# Designing a nanobody against a Mesonia DUF7793 protein

The target is a DUF7793 domain-containing protein from Mesonia.

Target sequence: MINYIRTDYAEIYLENGILFFNYFNIPNFDLKAAKKIVDDRISLQKEKAYPILCDMSAINYPDIEARKYLAFEGSLLIKAVAYIVAMDIPNHLLDFFIEVNPPRVPTKIFYQREKAIEYLQHYK

Starting nanobody, with each chain numbered sequentially: EVQLVESGGGLVQAGGSLRLFCAASGFISGVLASAWLRQAPGKRREWVALILKSGSTKYADSVKDRFTISRDNAKNTVSLQMNSLKPEDTAIYFCARILEFPFFLWGQGTQVTVSS

Modelled complex:
């Protein structure tokens, strides 16, 4: 399937004008992993920008170089992001987190996949 | 892998004080803020206190004027001074480092029990 990539790091696919990005548990989330992840996403997008549903619920803490890379190179070809996060993170902390470090594109955090997809419809 | 370790928890009488400490097992770069959270039995995890990179602090209404968050950058530690403790402050207390969105680093928690 040309619209689907699965590696040890993530599952990435296009469906109905939305890019779905599901992180797996990555024990050593270093710069090499971050580069592979972004390269796979960009390759699948074929120079087109999409709204992205990004499931972070299984993700490990990336090291500093991976975080730097994801913050800049990882935002390329993105119209908007809906993140799915672990349910045990307080909503007030998530809202404050966005306030302290605003993302470069429209970004919102969700606990429910259906609500995230509804949000992303505005950015197709 | 860097880990956060909480300490200083325990059993204390109502009206008493405790000081919690949070140490990182190694260097963490890019920390935007440090926080304390708590989870009481059968309840959702809630925010308690926050200290920004700038040194500015914020507190949940339930602990304002009783709790003080502080940071020692030289020791890479964050602490929470808890005064005038009440039975409703009984919880597992977690420290967190808030990194570049959407990344957090969490500790495993330390138990605080306030008896009446």
């Amino acid at each position: 399937m040309i619209n689907y990539i699965r590696t040890d790091y993530a599952e990435i696919y296009l469906e109905n004008g939305i890019l779905f990005f599901n992180y797996f548990n990555i024990p050593n989330f270093d710069l090499k992993a971050a580069k592979k992840i972004v390269d796979d996403r960009i390759s699948l997008q074929k120079e087109k920008a999409y709204p992205i549903l990004c499931d972070m619920s299984a993700i490990n803490y990336p090291d500093i170089e991976a975080r730097k890379y994801l913050a800049f190179e990882g935002s390329l070809l993105i119209k908007a992001v809906a993140y799915i996060v672990a349910m045990d993170i307080p909503n007030h902390l998530l809202d404050f987190f966005i306030e302290v470090n605003p993302p470069r594109v429209p970004t919102k955090i969700f606990y429910q996949r259906e609500k995230a997809i509804e949000y992303l419809q505005h950015y197709k | 892998e860097v880990q956060l370790v909480e300490s200083g928890g325990g059993l204390v009488q109502a009206g008493g004080s405790l000081r919690l400490f949070c140490a990182a097992s190694g260097f963490i770069s890019g920390v935007l803020a440090s926080a304390w959270l708590r989870q009481a039995p059968g309840k959702r995890r809630e925010w308690v206190a926050l200290i920004l990179k700038s040194g500015s602090t914020k507190y949940a209404d339930s602990v304002k004027d009783r709790f003080t968050i502080s940071r020692d950058n030289a020791k890479n530690t964050v602490s929470l001074q808890m005064n005038s403790l009440k039975p409703e402050d009984t919880a597992i207390y977690f420290c967190a480092r808030i990194l570049e969105f959407p990344f957090f680093l969490w500790g495993q928690g330390t138990q605080v029990t306030v008896s009446s």

Every structure here is predicted, and every verdict on binding is computed from those models rather than measured.

## 1. Leu99Tyr+Phe103Trp

Problem: In the binder's CDR3, Leu99 touches target Tyr61, and Phe103 sits among target Met56, Ile59, Pro62, Arg67 and Leu70. What does Leu99Tyr+Phe103Trp do?

Solution: Predicted binding is about unchanged, so the starting design remains the template for further mutations. The variant cannot be placed reliably on the target, leaving its contacts unknown.

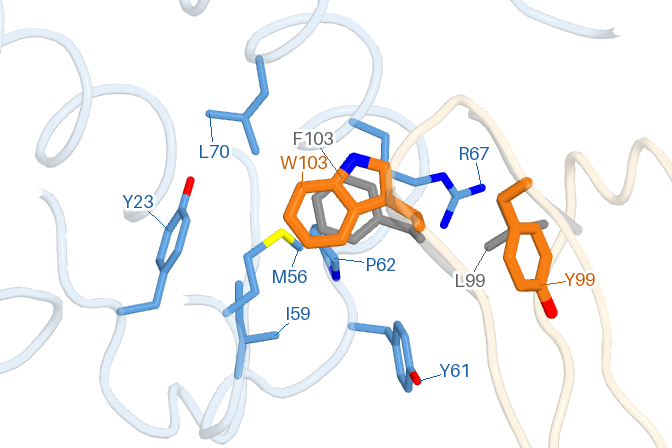
Leu99Tyr+Phe103Trp, with old side chains gray, new ones orange and target residues, including Met56, Tyr61 and Arg67, blue. Only one of the repeated predictions is pictured each time, with dashes for its possible hydrogen bonds; the description keeps to bonds found in a majority of the models.

## 2. Glu100Val+Phe104Trp

Problem: Binder Glu100 grazes target Arg67, Phe97 and Asn101, while binder Phe104 rests on target Ile89, Leu93, Leu94 and Phe97. How does Glu100Val+Phe104Trp fare?

Solution: It underperforms in silico and is dropped. No dependable model of the complex shows whether the lost charge or the larger ring matters.

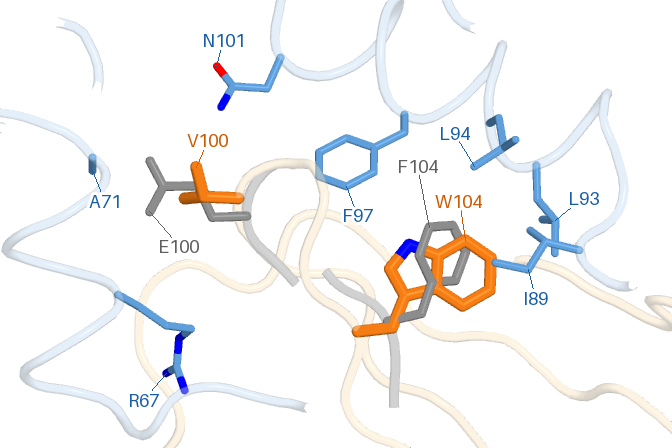
Glu100Val+Phe104Trp beside target Arg67, Ile89, Leu93 and Phe97.

## 3. Leu32Phe+Leu50Val

Problem: CDR1 Leu32 meets target Val100 and Asn101, and CDR2 Leu50 meets target Phe96. What follows when Leu32Phe+Leu50Val enlarges one and shortens the other?

Solution: The prediction hardly moves, and the template stays. The variant's binding geometry is uncertain, so contacts offer no explanation.

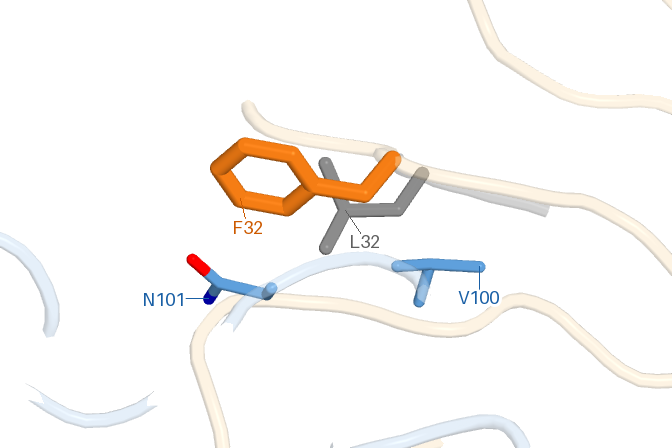
Leu32Phe near target Val100 and Asn101.

## 4. Leu32Ile+Leu105Ile

Problem: Binder Leu32 lies against target Val100 and Asn101, whereas CDR3 Leu105 has no consistent partner. What does Leu32Ile+Leu105Ile change?

Solution: It roughly ties with the template in silico and is not kept. Ile32 retains only target Val100, and Ile105 reaches target Tyr61. Swapping isomers preserves size and hydrophobicity, which may explain the tie.

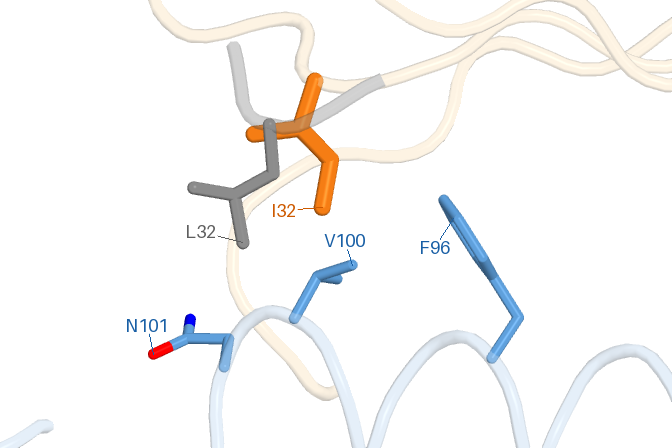
Leu32Ile with target Phe96, Val100 and Asn101.

## 5. Leu99Tyr

Problem: Binder Leu99 leans on Tyr61 in a target loop. How does Leu99Tyr perform alone?

Solution: This variant is a poorer predicted binder and is set aside, with no trustworthy structure to say why. Since variant 1 is neutral, Phe103Trp may offset the tyrosine's cost there.

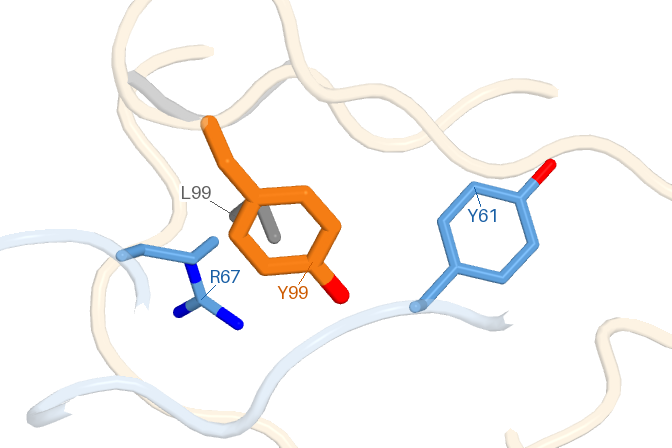
Leu99Tyr beside target Tyr61 and Arg67.

## 6. Ile98Val+Phe104Leu

Problem: Binder Ile98 and Phe104 both contact Leu93 and Phe97 on a target helix, and Phe104 also reaches target Ile89 and Leu94. What comes of trimming them with Ile98Val+Phe104Leu?

Solution: Expected binding stays about level, and the template is retained. The new contacts are unresolved, but smaller hydrophobic side chains seem tolerable here.

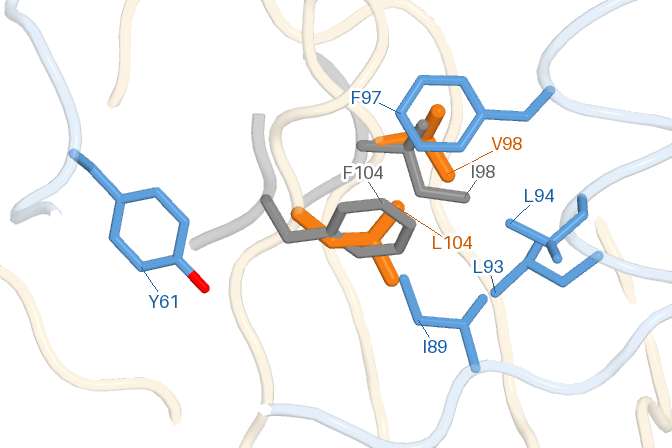
Ile98Val+Phe104Leu with target Ile89, Leu93, Leu94 and Phe97.

## 7. Leu52Tyr+Phe101Leu

Problem: CDR2 Leu52 touches target Phe96, and CDR3 Phe101 lies among target Tyr83, Phe97, Ile98, Thr107 and Ile109. What is the effect of Leu52Tyr+Phe101Leu?

Solution: The pair brings a predicted gain and becomes the template. Tyr52 lies against target Glu99 and Val100 and hydrogen-bonds to the glutamate. Leu101 keeps target Tyr83, Phe97 and Ile98, trading the others for target Asn101. A hydroxyl suits an acidic partner and may contribute, although neither mutation is tested alone.

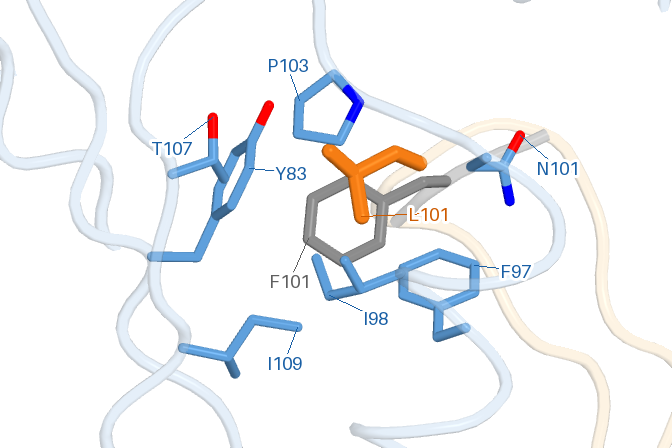
Phe101Leu among target Tyr83, Phe97, Ile98 and Asn101.

## 8. Leu105Trp

Problem: In this template, binder Leu105 contacts target Tyr61. What happens with Leu105Trp?

Solution: Tryptophan is expected to hurt, so leucine stays. The bulky indole may be hard to accommodate at the end of CDR3, but the modelled complex is too uncertain to confirm that.

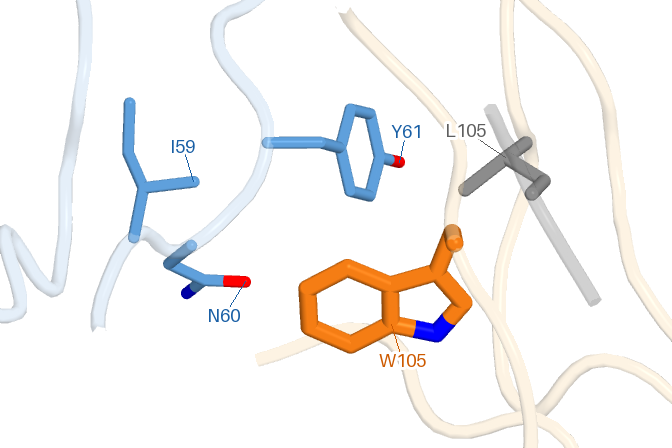
Leu105Trp near target Ile59, Asn60 and Tyr61.

## 9. Phe103Trp

Problem: Binder Phe103 occupies the patch formed by target Met56, Ile59, Pro62, Arg67 and Leu70. How does Phe103Trp do by itself?

Solution: It is a better predicted binder and takes over as the template. Trp103 touches the same residues, so its larger ring probably covers this mostly hydrophobic surface more fully.

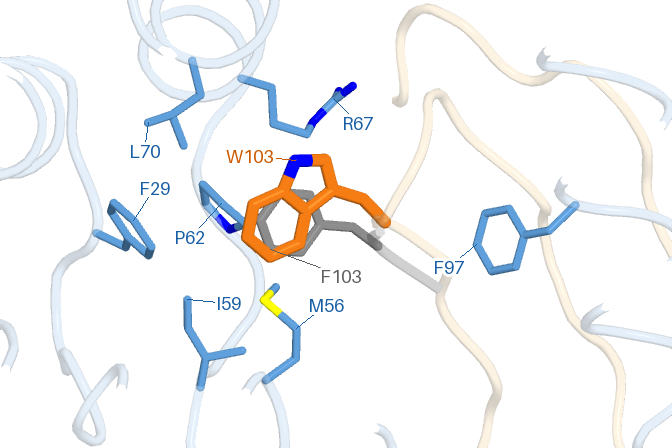
Phe103Trp among target Met56, Ile59, Pro62, Arg67 and Leu70.

## 10. Leu99Tyr

Problem: Binder Leu99 now touches target Tyr61 and Arg67. What does Leu99Tyr do in this setting?

Solution: The result is a predicted loss, and the template stands. Tyr99 packs against and hydrogen-bonds to target Tyr61, which binder Trp103 also reaches. However, Tyr99 leaves target Arg67, and binder Leu101 loses target Ile98 and Asn101. The new bond apparently fails to repay the disturbed packing.

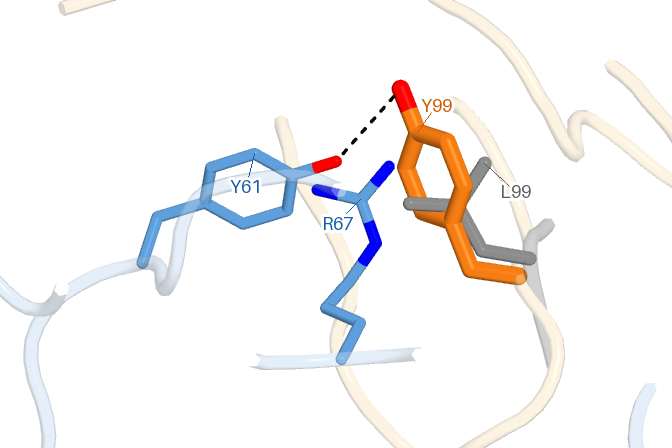
Leu99Tyr with target Tyr61 and Arg67.

## 11. Pro102Met+Leu105Tyr

Problem: CDR3 Pro102 sits against target Met56 and Tyr83, and binder Leu105 against target Tyr61. How does Pro102Met+Leu105Tyr compare?

Solution: It underperforms the template in silico and is discarded. Met102 contacts target Tyr83, Phe97 and Ile109, and Tyr105 keeps target Tyr61. Binder Leu101 gains target Ala71 but loses target Tyr83, Phe97 and Ile98. Removing the rigid proline may rearrange the loop, though Tyr105 could also be responsible.

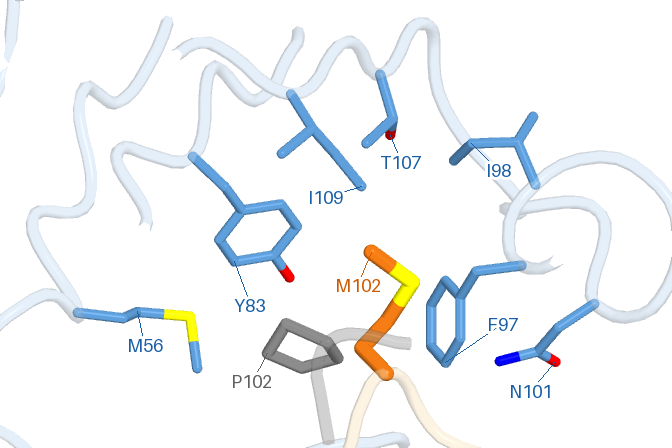
Pro102Met beside target Met56, Tyr83, Phe97 and Ile109.

## 12. Leu99Ala+Pro102Ala

Problem: Binder Leu99 meets target Tyr61 and Arg67, and binder Pro102 meets target Met56 and Tyr83. What results from Leu99Ala+Pro102Ala?

Solution: The predicted loss is large, and the template is unchanged. No reliable arrangement of the complex emerges. The alanines plausibly remove packing surface and loosen CDR3, but their effects cannot be separated.

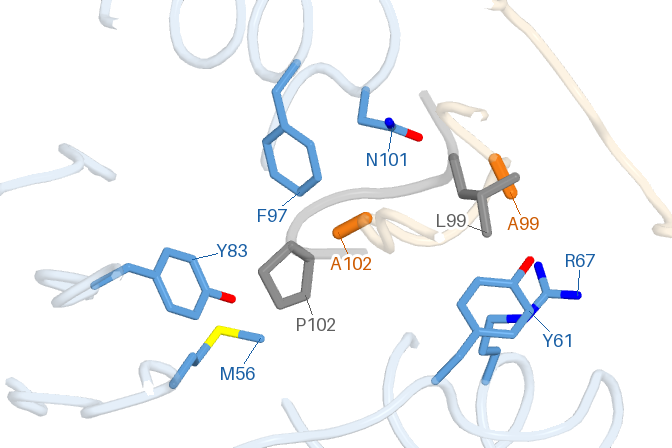
Leu99Ala+Pro102Ala with target Met56, Tyr61, Arg67 and Tyr83.

## 13. Leu50Asn+Leu105Pro

Problem: Binder Leu50 rests on target Phe96, and binder Leu105 on target Tyr61. Where does Leu50Asn+Leu105Pro lead?

Solution: This variant outperforms the template in silico and replaces it. Both new residues keep those partners. Binder Ala35 and Tyr52 gain target Phe96, and binder Ala33 takes over from Leu32 at target Val100. Binder Ser29 loses target Ile64 and its backbone hydrogen bond to target Arg67. The nanobody may settle closer to the helix carrying Phe96, through either mutation or both.

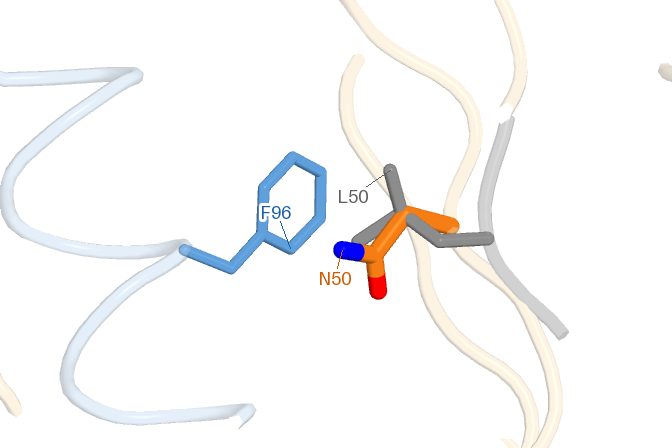
Leu50Asn next to target Phe96.

## 14. Tyr52Trp+Leu99Asn

Problem: Binder Tyr52 touches target Phe96 and hydrogen-bonds to target Glu99. Binder Leu99 contacts target Arg67 and has a backbone hydrogen bond to target Asn101. What does Tyr52Trp+Leu99Asn do?

Solution: It makes a poorer predicted binder and is not adopted. Asn99 preserves the leucine's contacts, while Trp52 touches target Phe96, Glu99 and Val100 without the hydrogen bond. Binder Ala35 loses target Phe96, and binder Leu32 replaces Lys53 at target Val100. The missing hydroxyl is one plausible cause.

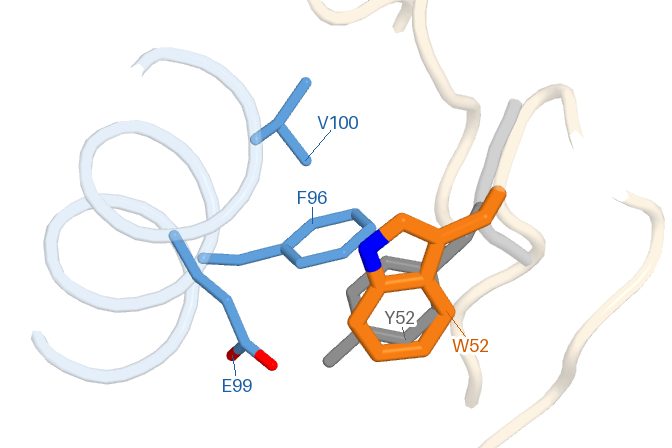
Tyr52Trp beside target Phe96, Glu99 and Val100.

## 15. Ile51Val+Leu99Tyr

Problem: CDR2 Ile51 only brushes target Phe96, while binder Leu99 engages target Arg67 and Asn101. How does Ile51Val+Leu99Tyr turn out?

Solution: The pair is expected to help and gives the next template. Both positions keep their contacts. Binder Ser29 regains its backbone bond to target Arg67, binder Ala96 reaches target Leu93, and binder Leu32 replaces Ala33 and Lys53 at target Val100. Unlike in variant 10, Tyr99 lies on target Arg67, so its value may depend on its surroundings, though Val51 could account for the gain.

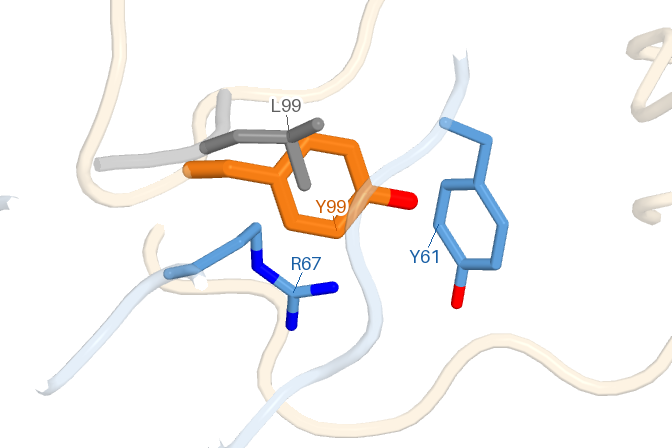
Leu99Tyr near target Tyr61 and Arg67.

## 16. Tyr99Leu+Glu100Asp

Problem: Binder Tyr99 and Glu100 both press against target Arg67, with Glu100 forming a salt bridge and Tyr99 also making a backbone bond to target Asn101. What follows from Tyr99Leu+Glu100Asp?

Solution: It is a far poorer predicted binder, so the template stays. The salt bridge and backbone bond survive, but Leu99 moves to target Tyr61. Binder Leu101, Trp103 and Trp106 gain contacts, while binder Val2, Ala35 and Ala96 lose target Tyr61, Phe96 and Leu93, respectively. The shorter aspartate may pull the loop aside to reach the arginine, although losing the tyrosine could also matter.

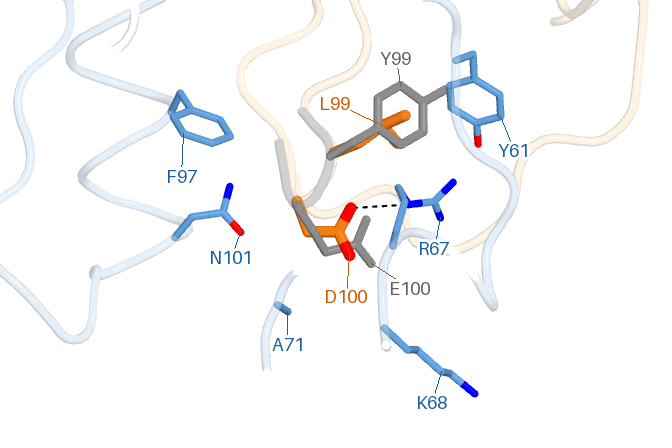
Tyr99Leu+Glu100Asp with target Tyr61, Arg67 and Asn101.

## The final design and what the target wants

Variant 15 is the best overall, carrying Leu50Asn+Ile51Val+Leu52Tyr+Leu99Tyr+Phe101Leu+Phe103Trp+Leu105Pro. It is a far better predicted binder than the start, and its interface is modelled with moderate confidence.

Final sequence: EVQLVESGGGLVQAGGSLRLFCAASGFISGVLASAWLRQAPGKRREWVANVYKSGSTKYADSVKDRFTISRDNAKNTVSLQMNSLKPEDTAIYFCARIYELPWFPWGQGTQVTVSS

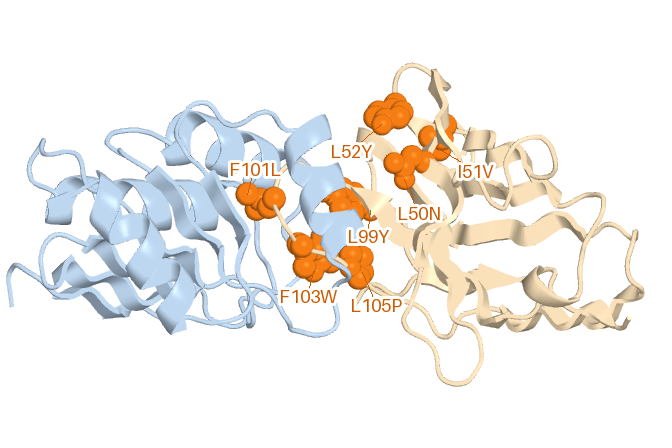
The final complex, with the target pale blue, the binder pale orange and side chains that differ from the start as orange spheres.

The predictions favor a largely hydrophobic CDR3. Binder Trp103, the only gain isolated by a single mutation, ends up against target Ile59 and Tyr61. Beside it, Leu101 meets target Arg67 and Leu70, and rigid Pro102 meets target Met56, Tyr83 and Phe97. Binder Ile98 and Phe104, with framework Leu37 and Trp106, cover the nonpolar surface around target Leu93 and Phe97.

Polar groups in the favored design have specific partners: binder Tyr52 hydrogen-bonds to target Glu99, and binder Glu100 pairs with target Arg67. Compact Asn50 and Pro105 are favored together in the binder, while its Tyr99 features in a gain only alongside Val51 on that background.

The predictions argue against tryptophan at binder position 105. With less certainty, because the mutations come in pairs, they also discourage tryptophan at binder positions 52 and 104, small side chains at 99, and replacing Glu100 or Pro102.